# Shaping a minibinder for a STAS/SEC14 domain protein

The target, a STAS/SEC14 domain-containing protein from Myxococcota (possibly a single domain of it): MTRHSGGPDPNQQVCFALVEAVDTSQRPLVRITLEPTPTLESFDQIFAEVELELARRESICVLADAEQTTRIDLAHVKRFAEFGETNHKMLEAYVRALAFVVPSAMVRGALKVAFQLKPPPHPFSVCKTRDEAEAYLQPFISILA

The starting minibinder, 63 residues long: NEEDEKQFRLLKRLVREEIEEFREEGGSTEEIKEFLEFLLVFLKVNGFSDRFIKYVEDKLKEV

Folding the sequences together gives this model.
């Protein structure tokens, strides 16, 4: 929420403002948390932050958490594809592994098919839970330590 | 051409395998539709040829 017009209660603003989409506090692990219904603007903000992280030219592992996400439109899928094309070389060079957290078995199945047709430039896993995603990433994180 | 044909055979195999697995595990018609709809969006966005899109659309009609 980028704007309040009625002089809001600081506690209300603190609760919303503490939801960070891209969390880099645990490098080399970068955590991305998607909203239930992301806007194109929120996607662009996430991508811009990831581009800044890639510009550091330091290897990372990414946990992309879509557990709360209930809807992604065609426009979001297109923006994700464009991001991957634009940043293909940087992703290949600096993302050691990526794990998606997707609780829907159907969406996970679709992602598995999609990535066999168009593989990302790095190792990846599509996981049901955060624990599975963290377990997948752990060996890659350990190598970077 | 050759890569496109290889990818199309892979798409058909993977879609059939995923649908069979979903049904064996008790997956609902709505869940299978969600899988196909997501895949359809992916194919369109990534510029796969019409035969890929039509295959998934036909599968969606069968469900």
């Amino acid at each position: 929420m980028t704007r309040h017009s009625g002089g809001p209660d600081p506690n209300q603003q603190v609760c919303f403002a503490l939801v960070e989409a891209v969390d880099t506090s645990q490098r080399p692990l970068v955590r991305i948390t998607l909203e239930p219904t992301p806007t194109l603007e929120s996607f662009d903000q996430i991508f811009a932050e990831v581009e800044l992280e890639l510009a550091r030219r330091e290897s990372i592992c990414v946990l992309a958490d879509a557990e709360q996400t209930t809807r992604i439109d065609l426009a979001h899928v297109k923006r994700f594809a464009e991001f991957g094309e634009t940043n293909h070389k940087m992703l290949e060079a600096y993302v050691r592994a990526l794990a998606f957290v997707v609780p829907s078995a159907m969406v996970r199945g679709a992602l598995k098919v999609a990535f066999q047709l168009k593989p990302p430039p790095h190792p990846f896993s599509v996981c049901k839970t955060r624990d599975e995603a963290e377990a997948y990433l752990q060996p890659f994180i350990s190598i970077l330590a | 051409n050759e890569e496109d044909e290889k990818q199309f055979r892979l798409l058909k195999r993977l879609v059939r395998e995923e649908i069979e697995e979903f049904r064996e595990e008790g997956g609902s018609t709505e869940e299978i539709k969600e899988f196909l709809e997501f895949l359809l969006v992916f194919l369109k966005v990534n510029g796969f040829s019409d035969r890929f899109i039509k295959y998934v659309e036909d599968k969606l009609k069968e469900v």

The site is largely helical and hydrophobic, taking in target L74, V77 and K78 and a stretch from M106 to K118. The binder meets it mainly through helices 1 and 2.

All structures and binding effects here come from computation, not measurement. Each trial makes a substitution in the parent, the best design so far, and is judged against it.

## 1. L10H

What happens when L10H puts histidine into binder helix 1?

Result: Predicted binding is weaker. Leucine rests against target Q116 and L117, whereas histidine only grazes Q116. The more polar ring probably suits this nonpolar contact less well.

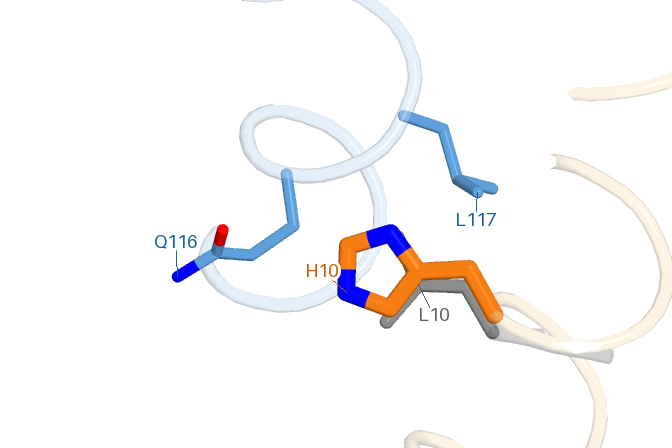
L10H beside target Q116 and L117, with the old side chain gray, the new one orange and target residues blue. Throughout, dashed lines are the polar contacts of just the one model drawn; the text goes by what most predictions agree on, which may be fewer bonds.

## 2. E18I

How does E18I, exchanging charge for hydrocarbon in helix 1, fare?

Result: It weakens predicted binding. Glutamate skims target G109 and V113, while isoleucine settles against G109. That closer contact does not explain the loss.

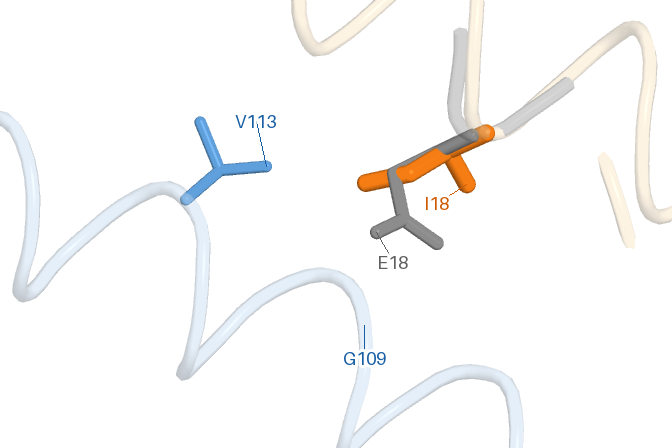
E18I with target G109 and V113.

## 3. I32V

Does trimming a helix 2 side chain with I32V matter?

Result: Predicted binding is about the same, so the parent stays. Either residue merely brushes target M106, suggesting that the missing carbon contributes little.

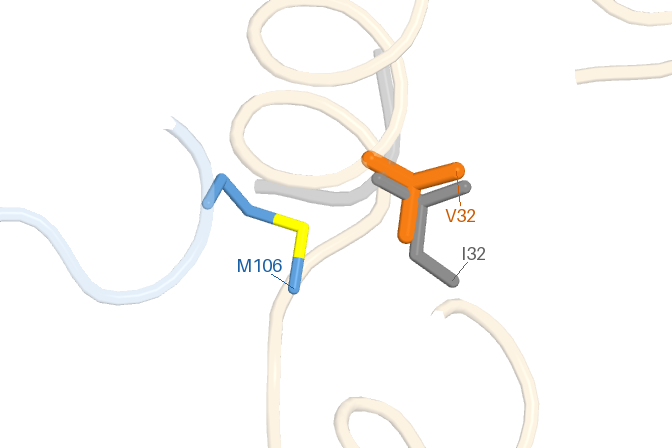
I32V near target M106.

## 4. F35W

What does the larger ring of F35W do in helix 2?

Result: Predicted binding is far weaker. Both rings lie against target M106, G109, A110 and V113, but neighboring contacts shift. Binder F38 trades target L111 for V77, which binder V41 and V45 both lose. The extra bulk may disturb how the helix sits.

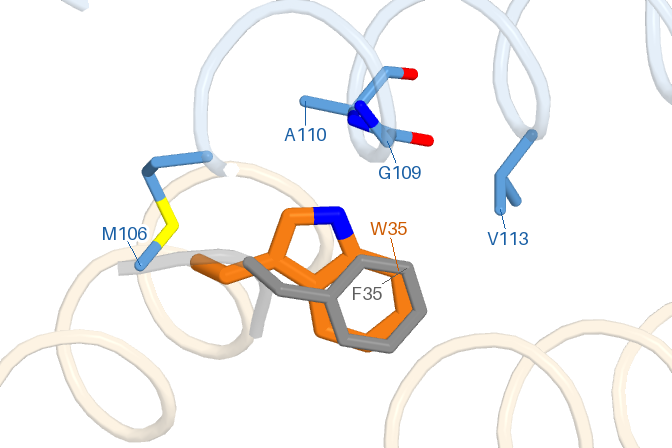
F35W among target M106, G109, A110 and V113.

## 5. V45Q

How does a polar substitution late in helix 2, V45Q, compare?

Result: The variant is predicted to bind more weakly. Valine touches target L74, V77 and K78, but glutamine retains only K78. Lost hydrophobic contact is the likely cost.

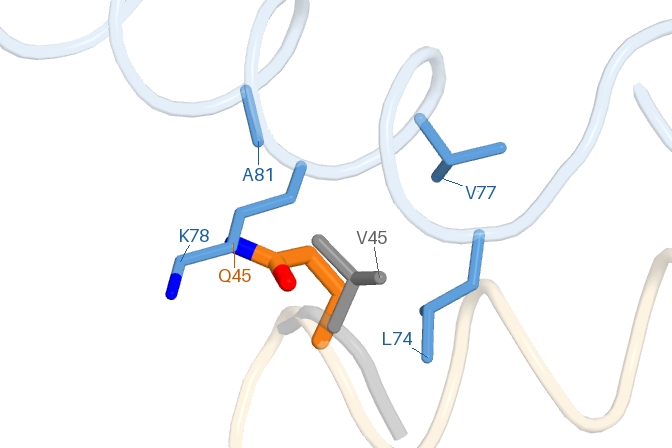
V45Q with target L74, V77, K78 and A81.

## 6. N46Y

What follows when N46Y places a ring at the end of helix 2?

Result: Predicted binding is stronger, and N46Y enters the parent. Tyrosine gives up asparagine's hydrogen bond to target K118 but still leans on that residue and reaches A81. Binder F48 gains target K118, while binder F42 loses target L117. Broader packing plausibly outweighs these losses.

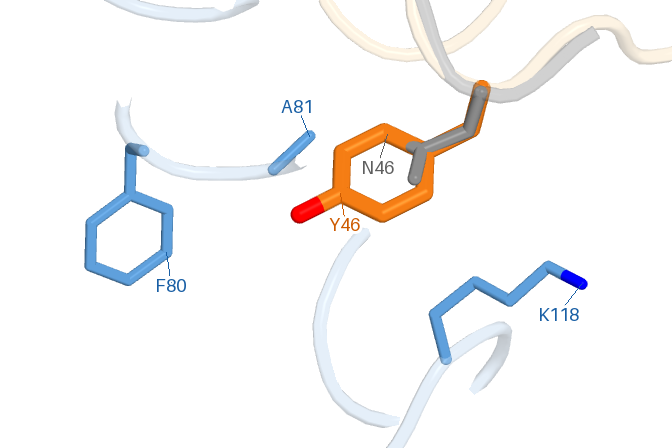
N46Y beside target F80, A81 and K118.

## 7. L39G

What if L39G removes a side chain midway along helix 2?

Result: Predicted binding weakens. Leucine presses against target V113, whereas glycine only skims A110. It probably leaves a gap, and its flexibility may also loosen the helix.

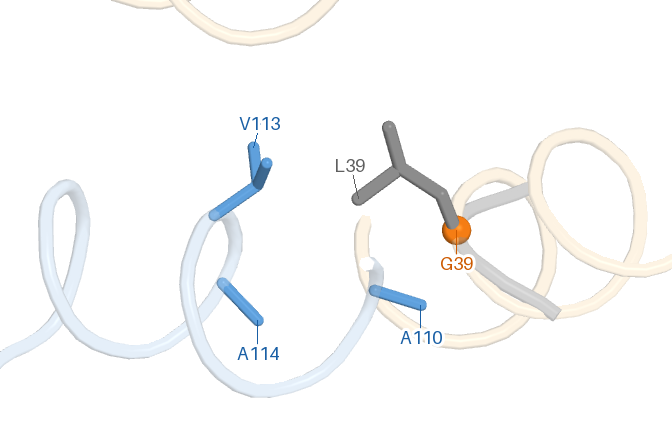
L39G with target A110, V113 and A114.

## 8. L39F

And if L39F enlarges that side chain?

Result: Predicted binding becomes far weaker. Phenylalanine keeps target V113 and adds A114 and L117, so contacts alone do not explain the drop. Perhaps the rigid ring crowds a space that leucine fills comfortably.

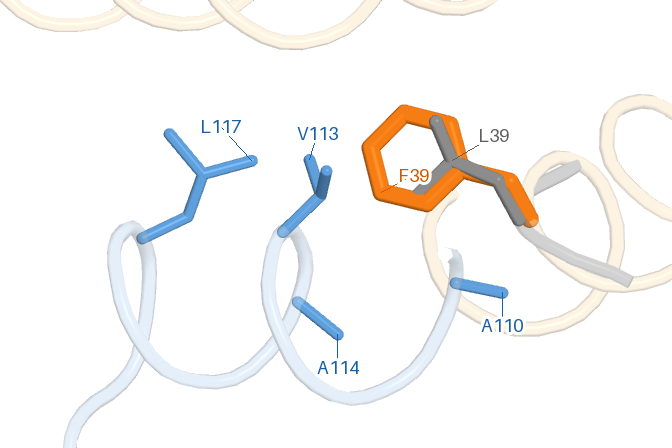
L39F with target A110, V113, A114 and L117.

## 9. Q7L

What comes of Q7L, early in helix 1?

Result: Predicted binding holds level, and Q7 stays. A hydrogen bond to the backbone of target L117 gives way to nonpolar contact with the same residue, apparently an even trade.

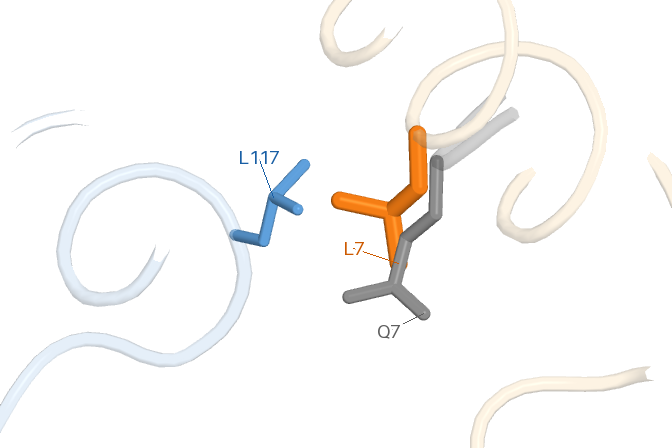
Q7L beside target L117.

## 10. V45I

How does helix 2 respond to the extra carbon of V45I?

Result: Weaker binding is predicted. Isoleucine meets target L74, V77 and K78 just as valine does, leaving the cause unclear. Taken with V45Q, this suggests that a compact shape matters here.

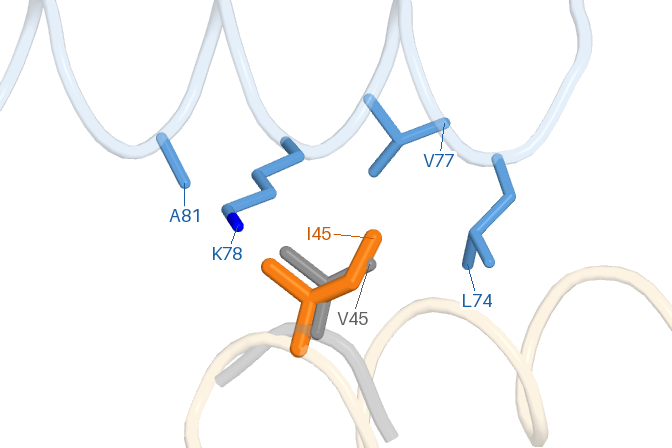
V45I near target L74, V77, K78 and A81.

## 11. V41W

What does V41W do, one helical turn earlier?

Result: It makes predicted binding far weaker. Tryptophan keeps target L74 but exchanges V77 for K78. Binder F38 also loses target V107, and binder V45 loses target L74, as though the large ring displaces its neighbors.

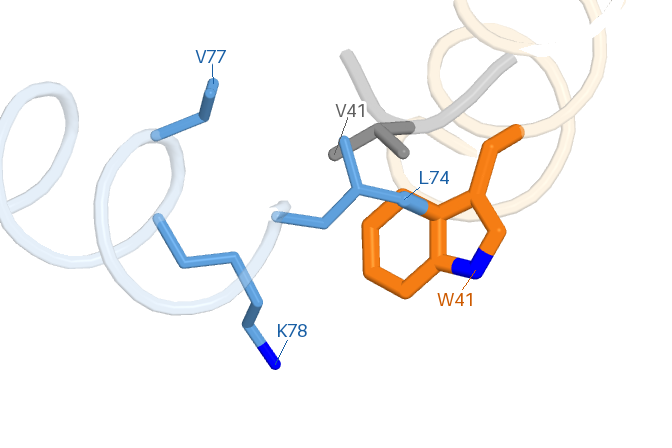
V41W with target L74, V77 and K78.

## 12. F38L

Does replacing a helix 2 ring through F38L change anything?

Result: Predicted binding is essentially unchanged, and the parent stands. Leucine retains target V107 and A110 but loses L111, which suggests that this contact is dispensable.

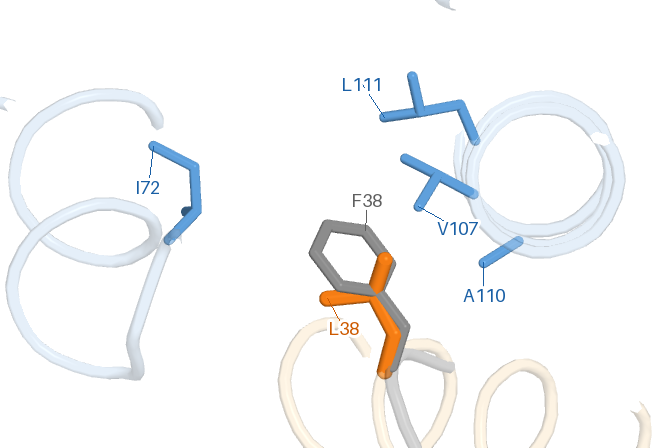
F38L among target I72, V107, A110 and L111.

## 13. G27Y

What happens with G27Y, in the loop between helices 1 and 2?

Result: Predicted binding strengthens, and G27Y joins N46Y in the parent. Glycine has no lasting contact, whereas tyrosine covers target A105 and M106, probably burying more nonpolar surface. Binder F38 also picks up target V77.

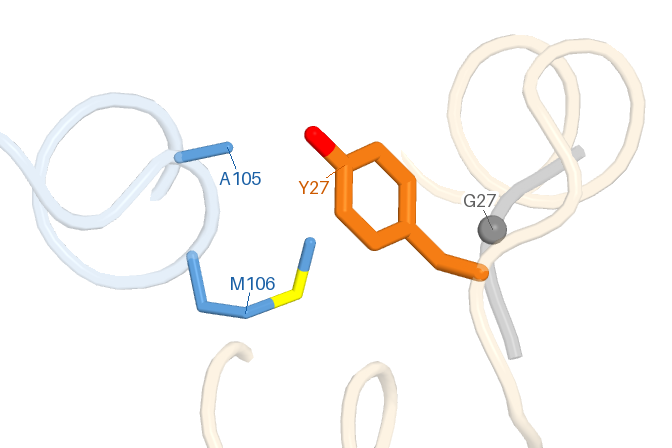
G27Y beside target A105 and M106.

## 14. E37R

How does reversing a helix 2 charge with E37R play out?

Result: Predicted binding stays about level, so E37 remains. Neither side chain engages the target steadily, which may explain the indifference. Binder F38 loses target V77 at no evident cost.

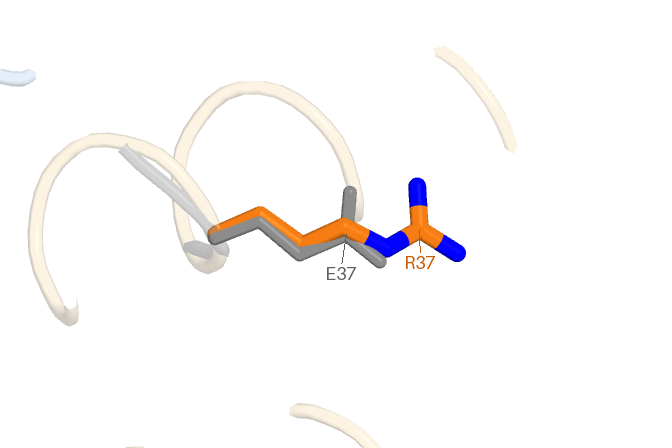
E37R, with no target residue close enough to draw.

## 15. E57K

What about a charge reversal in helix 3, E57K?

Result: No appreciable change in binding is predicted, and E57 is kept. Glutamate and lysine both lack a regular partner on the target, consistent with a position outside the interface.

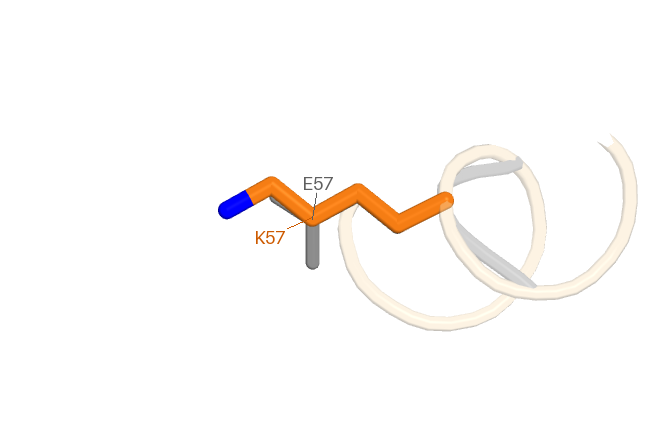
E57K, with no target residue near enough to show.

## 16. F38V

What does a small, branched side chain do in helix 2 with F38V?

Result: Predicted binding is stronger, and F38V is carried forward. Valine keeps target V77 and A110 while releasing V107 and L111. Binder E37, V41 and F42 gain target L74, K78 and V77, respectively. Meanwhile, binder V45 loses target L74 and V77, and binder Y46 loses target A81. Valine may be short enough to let the helix settle differently, in a way that leucine, tried in an earlier parent, does not.

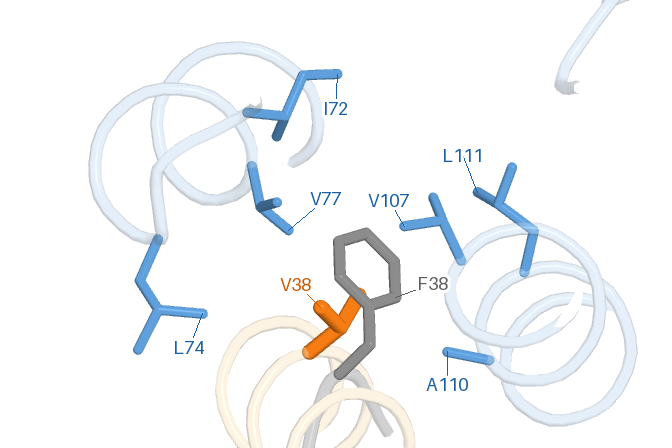
F38V among target I72, L74, V77, V107, A110 and L111.

## 17. E37P

How does this parent take E37P in helix 2?

Result: Predicted binding is weaker. Proline loses glutamate's contact with target L74, and binder E31, V38 and V41 lose target M106, V77 and K78, respectively. Binder V45 and Y46 recover their earlier contacts. Proline, lacking a backbone NH, may also distort the helix.

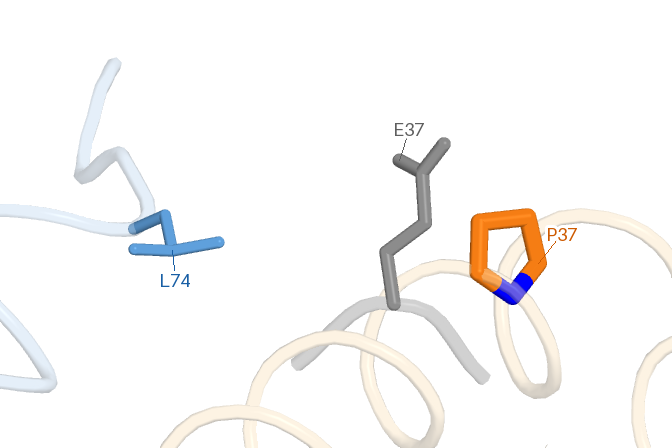
E37P near target L74.

## 18. E37F

And what of an aromatic ring there, E37F?

Result: The prediction is for weaker binding. Contact with target L74 disappears, and binder V38, V41 and F42 lose target V77, K78 and F80, respectively. Binder V45 regains target V77, and binder Y46 regains target A81. The resemblance to E37P suggests that glutamate helps maintain the arrangement that follows F38V.

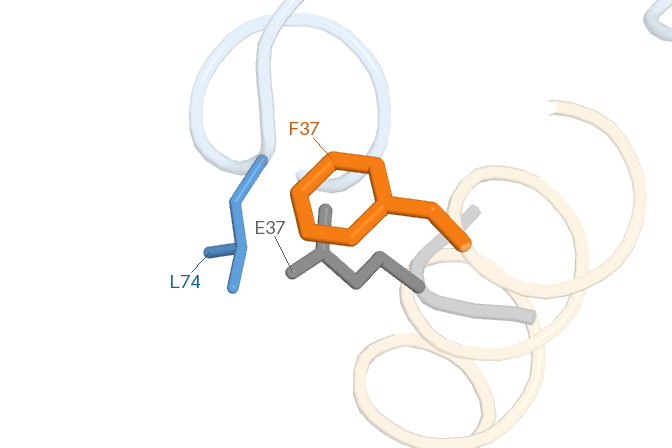
E37F near target L74.

## The resulting design

The best design carries N46Y, G27Y and F38V. Its modelled interface is confident, and its predicted binding is far stronger than that of the start.

Its sequence: NEEDEKQFRLLKRLVREEIEEFREEGYSTEEIKEFLEVLLVFLKVYGFSDRFIKYVEDKLKEV

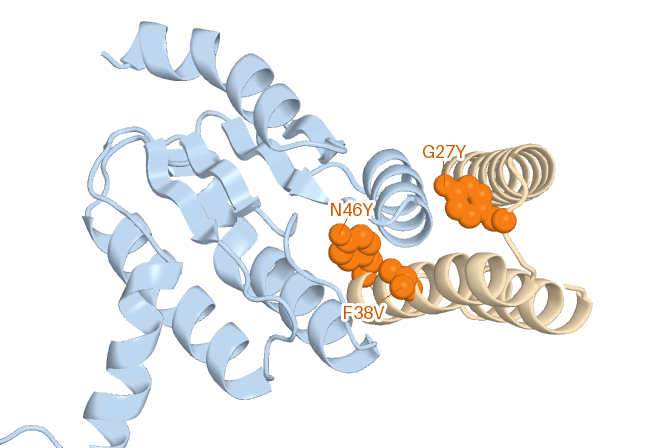
The final complex, with the target pale blue, the binder pale orange and the substituted side chains as orange spheres.

## What does this target want from a binder?

The predictions favor a closely fitted hydrophobic face on helix 2. That means phenylalanine at binder position 35, over target M106, G109, A110 and V113, and leucine at binder position 39, against target V113 and A114. Compact valines fare best among the residues tried at binder positions 38, 41 and 45. Binder F42 spans target V77, F80, A81, L111 and A114, though no trial tests it directly.

Around this core, the predictions favor tyrosines: binder Y27 over target A105 and M106, and binder Y46 beside target E85, A114 and K118. They also favor keeping binder L10 against target L117 and, with V38 present, binder E37 against target L74.

On the binder, they argue most strongly against extra bulk at positions 35, 39 and 41. They also disfavor histidine at 10, isoleucine at 18, proline or phenylalanine at 37, glycine at 39, and glutamine or isoleucine at 45. Added rings help predicted binding at certain edge positions, while the center appears to reward side chains that fit without crowding.